Mutations in a minibinder against a Cellia SRA1/Sec31 domain-containing protein

The target was an SRA1/Sec31 domain-containing protein from Cellia.

Target sequence: MSGENYRSPTKSHEPGWNDPPPKLTSKSSVTASGGSENTPSREEMFRQIQTVFDEYVQRSEEGRRATVQKRFNLMYQQWTDKKLPEVLEKLIYMLVTALQEQDVNRANAVHRTIVCDHGSVCVMWAPVLRHPIMELQQRGEETGNDDNSIVQPIQ

Starting binder sequence: MEEEEEAEEKIEELRRKFREAIDIVIAALKDEDDDDEDAEDFKYFFSILYKEFIKKIKEYKKALN

Here is the predicted structure of the unmutated complex.
């Protein structure tokens, strides 16, 4: 319910540099030294991103499918050409992860961050990202849940 | 003071990003077919930016009081 504070774009709003988001909090202890590399490689993130978004394209209405694919292909091309800031790449990955975990609130929050922090870079593809999020949200509504009156105004 | 000046710079930066995004969309859509759902998607995108812009202006005004 206190989602009104979520819109804060974080105190570190100088995005677009090499500085990864809040790595200090997770890396300061090195507690997982023998455990593993918990951060997927850039290539692994890209494959997962493409898998999720290509699956959405296949579910899209036939009349929209070409347009939706065109928008995602713009993002894929930017990624391949290394035209996306690393922080934005991580945000796209976080969005995809939230979608896979069916966490609508986190997906919406990450999407708003992408739009607000990186609007000019992402304007041609980020708008279509609302649709996989809405699809997930509608799936929850079909199970007979009435909580949407508070959560739903995406804007 | 310096905090007020920094807040104004951040508002102006968001305004510039908004204008740049609009210019990109206009240039790209001049050659596109009519697609009403595209228009709705862009309206949604810009509504997010607009709301953030309004919120930042309100926060700036509160900080002045």
């Amino acid at each position: 319910m206190s989602g009104e504070n979520y819109r804060s774009p974080t105190k570190s709003h100088e995005p677009g540099w090499n500085d990864p988001p809040p790595k200090l909090t997770s890396k300061s202890s090195v507690t997982a030294s023998g455990g593993s590399e918990n951060t997927p490689s850039r290539e692994e993130m890209f494959r997962q991103i493409q898998t999720v978004f290509d699956e959405y394209v296949q579910r899209s209405e036939e009349g929209r499918r070409a347009t939706v694919q065109k928008r995602f292909n713009l993002m894929y091309q930017q990624w391949t050409d290394k035209k996306l800031p690393e922080v934005l790449e991580k945000l796209i990955y976080m969005l995809v992860t939230a979608l896979q975990e069916q966490d609508v609130n986190r997906a919406n929050a990450v999407h708003r961050t992408i739009v607000c922090d990186h609007g000019s870079v992402c304007v041609m593809w980020a708008p279509v990202l609302r649709h996989p999020i809405m699809e997930l949200q509608q799936r929850g509504e079909e199970t007979g849940n009435d909580d949407n009156s508070i959560v739903q105004p995406i804007q | 003071m310096e905090e007020e000046e920094e807040a104004e710079e951040k508002i102006e930066e968001l305004r510039r990003k908004f204008r740049e995004a609009i210019d990109i969309v206009i240039a790209a859509l001049k050659d596109e077919d009519d697609d009403d759902e595209d228009a709705e998607d862009f309206k949604y995108f810009f509504s997010i930016l607009y709301k953030e812009f309004i919120k930042k202006i309100k926060e700036y005004k509160k900080a002045l009081n």

All structures and binding outcomes described here were computed, and none was tested by experiment.

1. Relative to the starting binder, the first working design, F45I was predicted to bind worse. F45, on the binder's second helix, had lain against target V115, G119, C122, V123, A126 and P127, whereas the mutant could not be placed reliably. Isoleucine is smaller and branches close to the backbone, so it probably could not cover this largely nonpolar patch as a flat ring did.

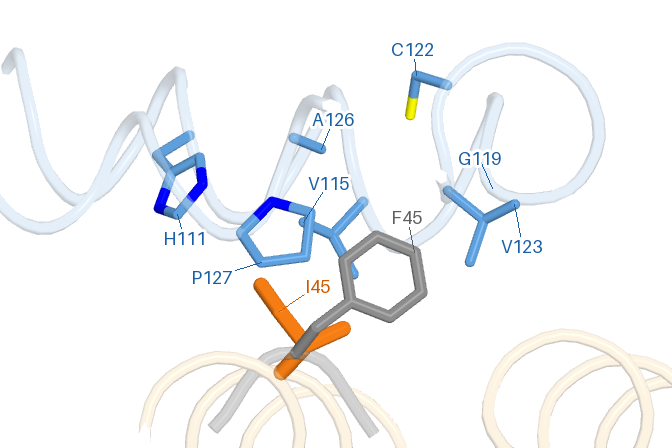
F45I beside target V115, G119, C122, V123, A126 and P127, with the old side chain in gray, the new one in orange and target residues in blue. Here and below, any dashes link polar atoms that lie close in one sampled model; the text goes by what most predictions agree on, which may be fewer bonds.

2. The modelled interaction of the D38E and F45Y mutant lost strength against the working design. D38, in the binder's loop, had formed salt bridges with target R64 and R71, but no dependable binding arrangement emerged for the mutant. Tyrosine's hydroxyl may have been hard to accommodate on the nonpolar patch, although neither mutation was tested alone.

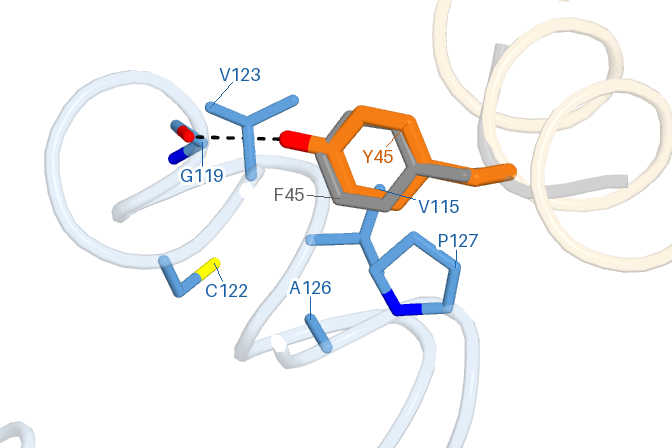
F45Y with target V115, G119, C122, V123, A126 and P127.

3. With D38E and K55R, predicted binding improved. The longer E38 kept the salt bridge to target R71, gave up the one to R64 and rested against T67. Position 55, on the second helix, made no lasting target contact as either residue. The new contact may have helped, but the credit could not be divided. Since D38E was tolerated here, F45Y became the likelier cause of the previous result. This mutant became the working design.

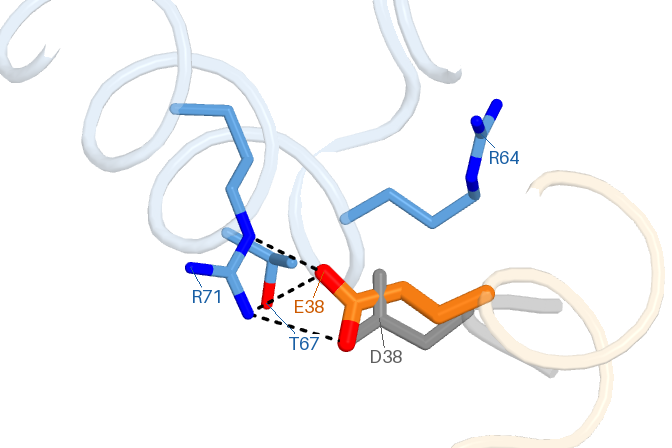
D38E with target R64, T67 and R71.

4. Introduced into this binder, E52Q was a predicted setback for binding. Glutamine lay against target C116, as glutamate had, but on the first helix the binder's K17 lost its hydrogen bond to the backbone of target D117. Removing the charge may have subtly altered how this end of the binder sat.

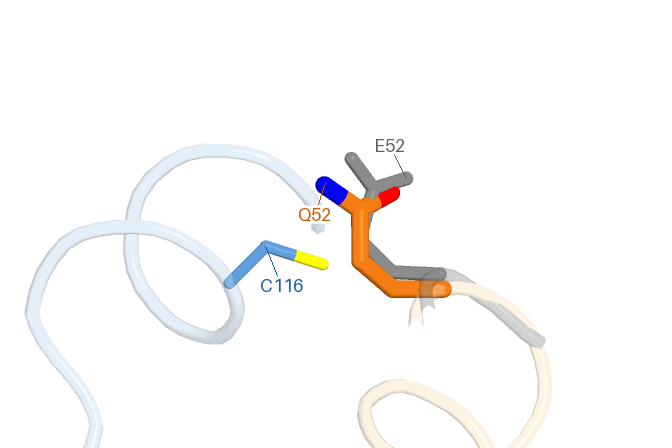
E52Q with target C116.

5. All told, the K51E mutant was expected to bind the target more weakly. K51, on the second helix, had made no persistent target contact, and glutamate formed a salt bridge with target R112. However, the binder lost hydrogen bonds from K17 to target D117 and from E20 to target S120, along with F45's contact with target C122. The new charge pair apparently did not make up for these losses.

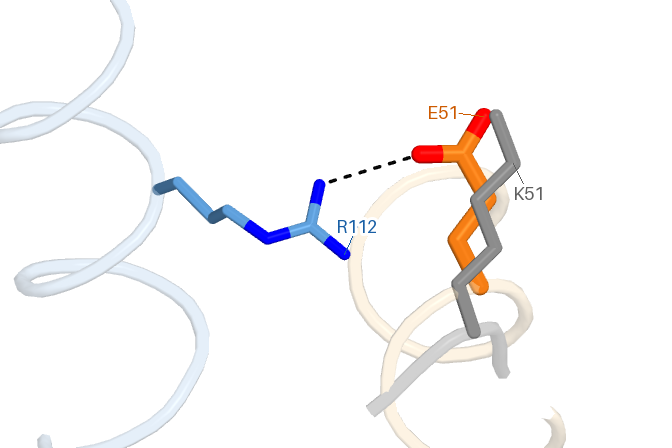
K51E with target R112.

6. Compared with the working design, E37Q was predicted to bind worse. In the binder's loop, glutamine stayed against target R64 but exchanged the salt bridge for packing and a hydrogen bond with H131, while binder D35 paired with R64. Meanwhile K17 and E20 lost their hydrogen bonds to the target, and binder A21 lost contact with target V123. The cost may therefore have fallen on the first helix, away from the mutation.

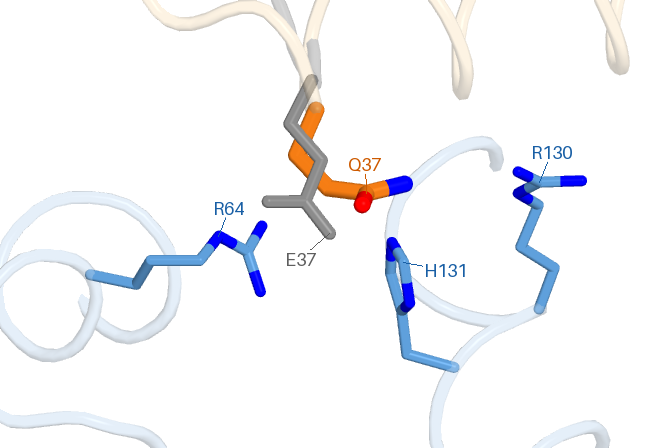
E37Q with target R64, R130 and H131.

7. The interaction computed for the K51R mutant was weaker than that of the working design. Neither lysine nor arginine held a contact with the target, so the contacts did not explain the result. Lysine had now fared better here than both an acidic and another basic residue.

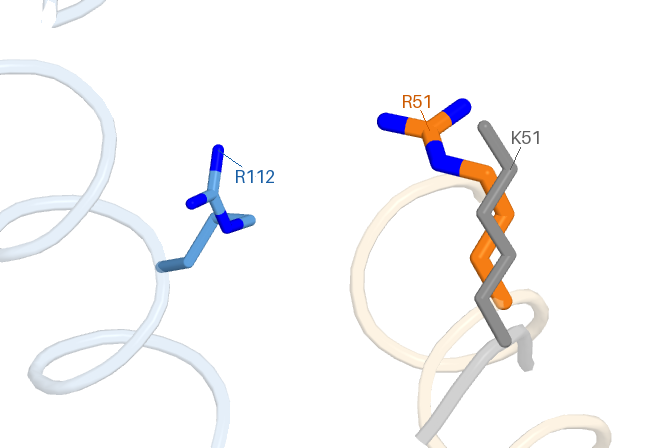
K51R with target R112.

8. In the case of F45L, predicted binding suffered greatly. The contacts that F45 had made, from target V115 to P127, gave way to a complex too uncertain to interpret. Leucine is hydrophobic and suits a helix, so those properties were evidently not enough. Together with the isoleucine and tyrosine mutants, this suggested a need for a broad, wholly nonpolar ring.

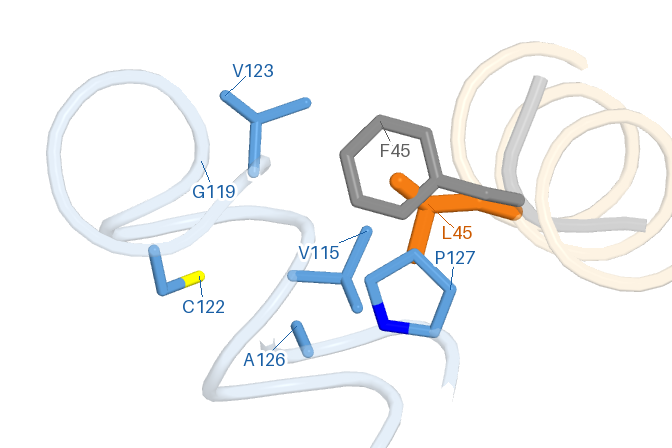
F45L with target V115, G119, C122, V123, A126 and P127.

9. Introduced together, K17N and E52L were a major setback for predicted binding. K17 had donated a hydrogen bond to the backbone of target D117, and E52 had lain against C116, but the mutant had no trustworthy placement. Asparagine may have been too short to reach that backbone, and leucine removed a charge at position 52, as glutamine had. Either could have contributed.

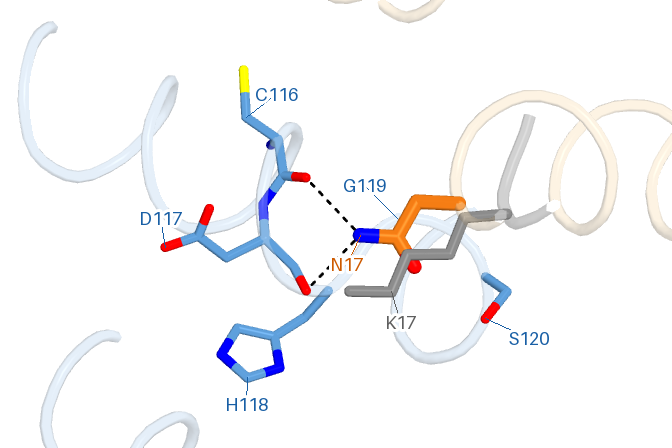
K17N with target C116, D117, H118, G119 and S120.

10. Overall, the D35L mutant was predicted to bind the target more weakly. D35, in the binder's loop, had only grazed target T67, and leucine found no stable partner, while binder F45 lost contact with target C122. Replacing an acid near the target's basic residues may have been unfavorable, though the local contacts offered little explanation.

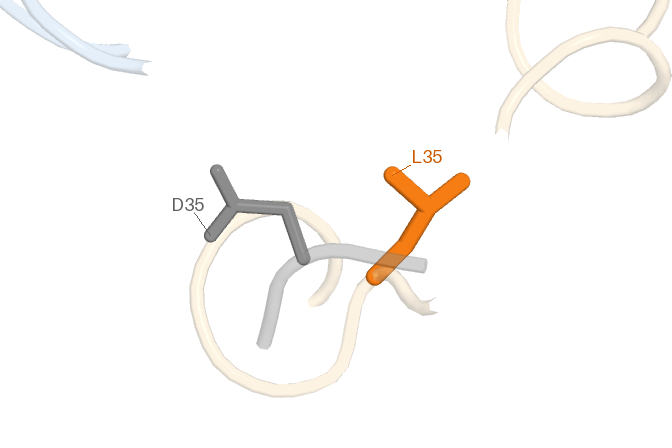
D35L, with the old binder laid onto the new pose and no target residue close enough to be drawn.

11. Relative to the working design, the E37H and K56R mutant was predicted to bind better. Histidine gave up the salt bridge and packing with target R64 and merely brushed it. On the second helix, R56 came into faint contact with target D117, where lysine had made no steady contact. Attraction to that acid might have helped, but neither mutation was isolated. The salt bridge at position 37 was evidently dispensable, so its loss alone was unlikely to explain E37Q. Both mutations were carried forward.

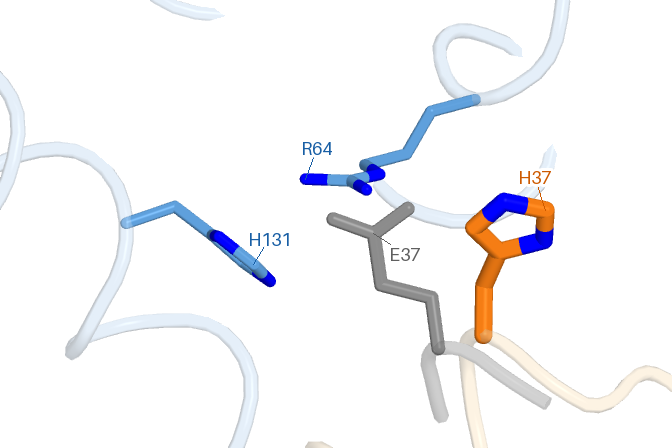
E37H with target R64 and H131.

12. The predicted interaction of the E2M and K10A mutant lost strength against the working design. Both positions lay on the first helix and had no sustained target contact before or after. Binder D41 gained packing against target R130, which did not account for the decline.

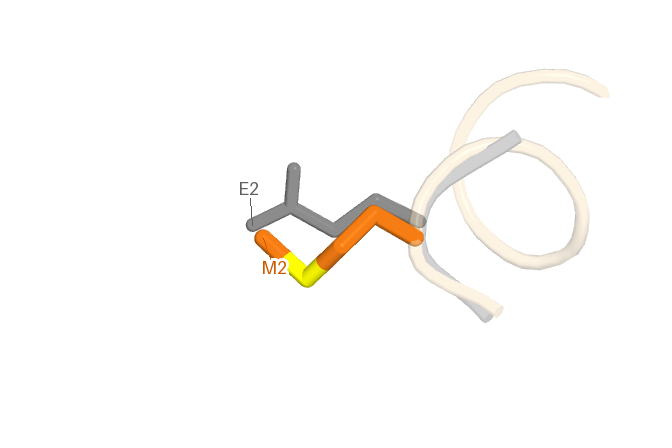
E2M, with the old binder laid onto the new pose and no target residue close enough to be drawn.

13. With F18Y, computed binding improved. Neither ring at this first-helix position engaged the target, so the added hydroxyl presumably acted indirectly, perhaps through the binder's own structure. Binder D41 gained packing against target R130, but it had also done so in the previous mutant, which left the improvement unexplained. F18Y joined the working design.

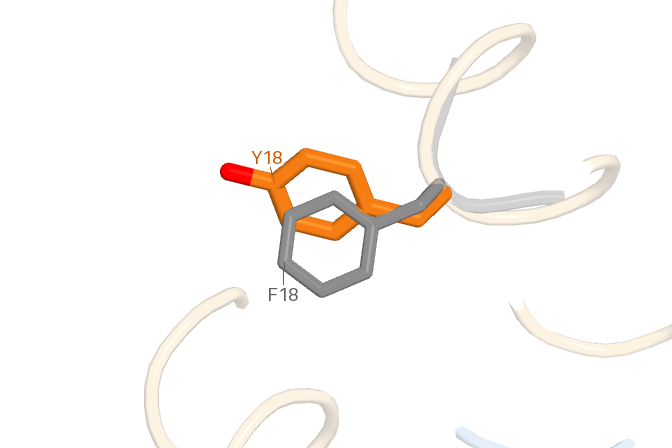
F18Y, with no target residue close enough to be drawn.

14. Introduced into this binder, F42M and E59M were a large predicted setback. On the second helix, F42 had contacted target V123, M124 and P127, and methionine no longer reached M124. Position 59 stayed clear of the target. Binder R56 gained a salt bridge with target D117, but binder A21 and V25 lost contact with target V123, and binder I24 with target M124. The ring may have supported the packing of both helices, although E59M could also have played a part.

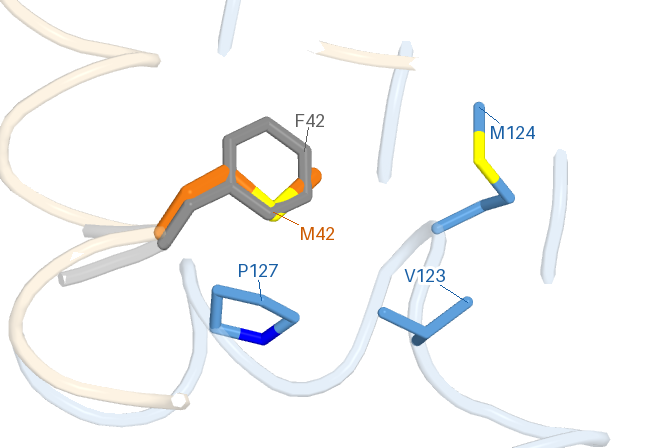
F42M with target V123, M124 and P127.

15. All told, the F42D and F45L mutant was expected to bind far more weakly. Aspartate kept none of F42's contacts, and leucine retained only target V115 and P127. The binder shifted, bringing its A28, E32 and D34 to target V123, M124 and K70, respectively, while its E20 left target S120 and its A21 left V123. A charge would suit this nonpolar surface poorly, but F45L had already been very damaging alone, so the share due to F42D was unknown.

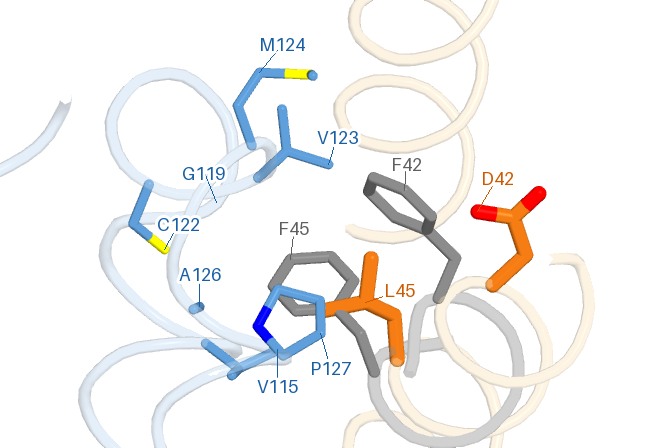
F42D and F45L with target V115, G119, C122, V123, M124, A126 and P127.

16. Against the working design, the L49F and R56K mutant was predicted to bind much worse. On the second helix, phenylalanine kept L49's contact with target V115 but traded C116 for G119. Lysine, like arginine, only skimmed target D117, and it also brushed C116. Binder E20 lost its hold on target S120, and binder V25 on target V123. The bulkier ring may have pushed the first helix away, although the reversion at position 56 could not be discounted.

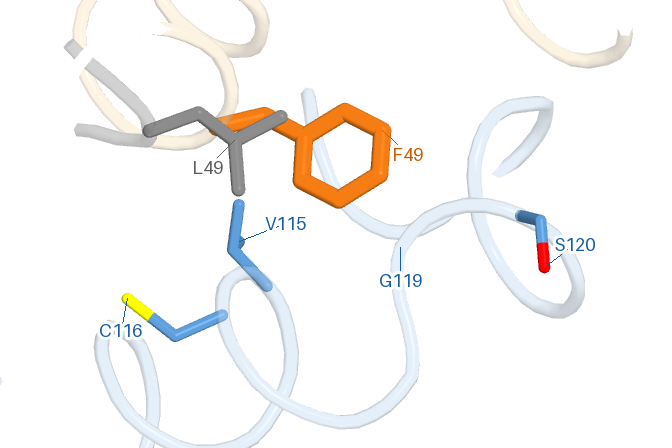
L49F with target V115, C116, G119 and S120.

17. The modelled interaction of the A21G mutant was far weaker than that of the working design. Alanine's methyl group had rested on target V123, and glycine had nothing to put in its place. The hydrogen bond from binder E20 to target S120 and the contact of binder L49 with target C116 also disappeared. Glycine probably both left a gap and made the first helix less stable.

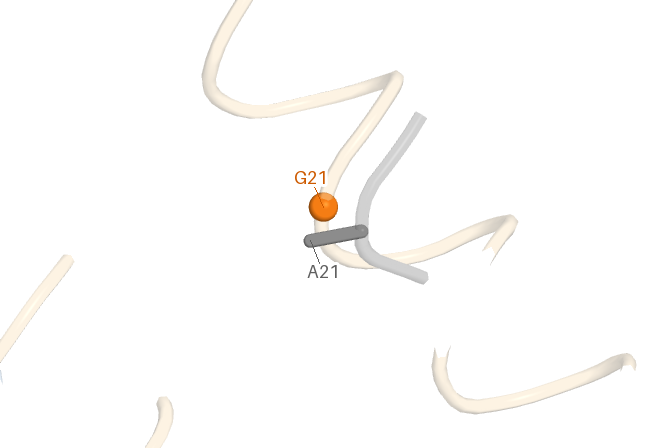
A21G, with the old binder laid onto the new pose and no target residue close enough to be drawn.

18. With A21G and F42M together, predicted binding suffered severely. Position 21 again lost target V123, methionine kept only P127 of F42's partners, and binder E20 lost its hydrogen bond to target S120. Methionine thus did not compensate for the missing methyl group. Because A21G alone had been very costly, the effect of F42M remained unresolved.

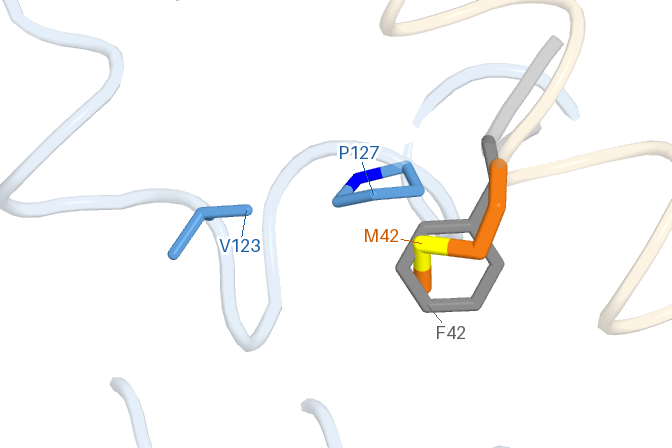
F42M with target V123 and P127, with the old binder laid onto the new pose.

The best design overall was mutant 13, which carried F18Y, E37H, D38E, K55R and K56R. It was predicted to bind far better than the starting binder, and its interface was modelled with confidence.

Final binder sequence: MEEEEEAEEKIEELRRKYREAIDIVIAALKDEDDDDHEAEDFKYFFSILYKEFIRRIKEYKKALN

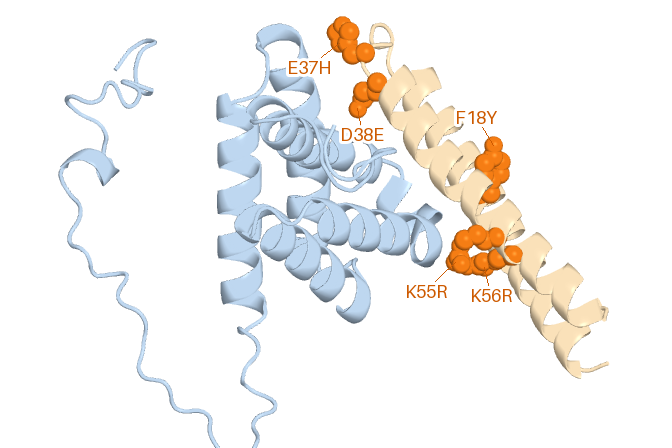
The whole final complex, with the target in pale blue, the binder in pale orange and the side chains that differ from the start as orange spheres.

For this target, the predictions favored a closely fitted nonpolar core on the surface running from target V115 to P127. The clearest preferences in the binder were for phenylalanine at position 45 and for alanine over glycine at 21. F42 and L49 also appeared worth keeping, although they were changed only alongside other mutations. Binder I24, V25, A28 and I48 completed this packing but were never varied.

Around the core, the favored design used polar side chains. Binder K17 and E20 formed hydrogen bonds to the target's D117 backbone and to S120, and binder E52 lay against target C116. The binder's acidic E32, E38 and D41 paired with the basic patch of target K70, R71 and R130. Y18, H37, R55 and R56 accompanied the predicted gains without firm target contacts, and only Y18 was tested alone.

The predictions argued against replacing the ring at position 45, putting glycine at 21, neutralizing D35 or E52, exchanging K51 and, less certainly, shrinking F42 or enlarging L49. They also gave no support to adding a peripheral salt bridge or hydrogen bond when it came at the expense of the first helix's contacts with target D117, S120 and V123.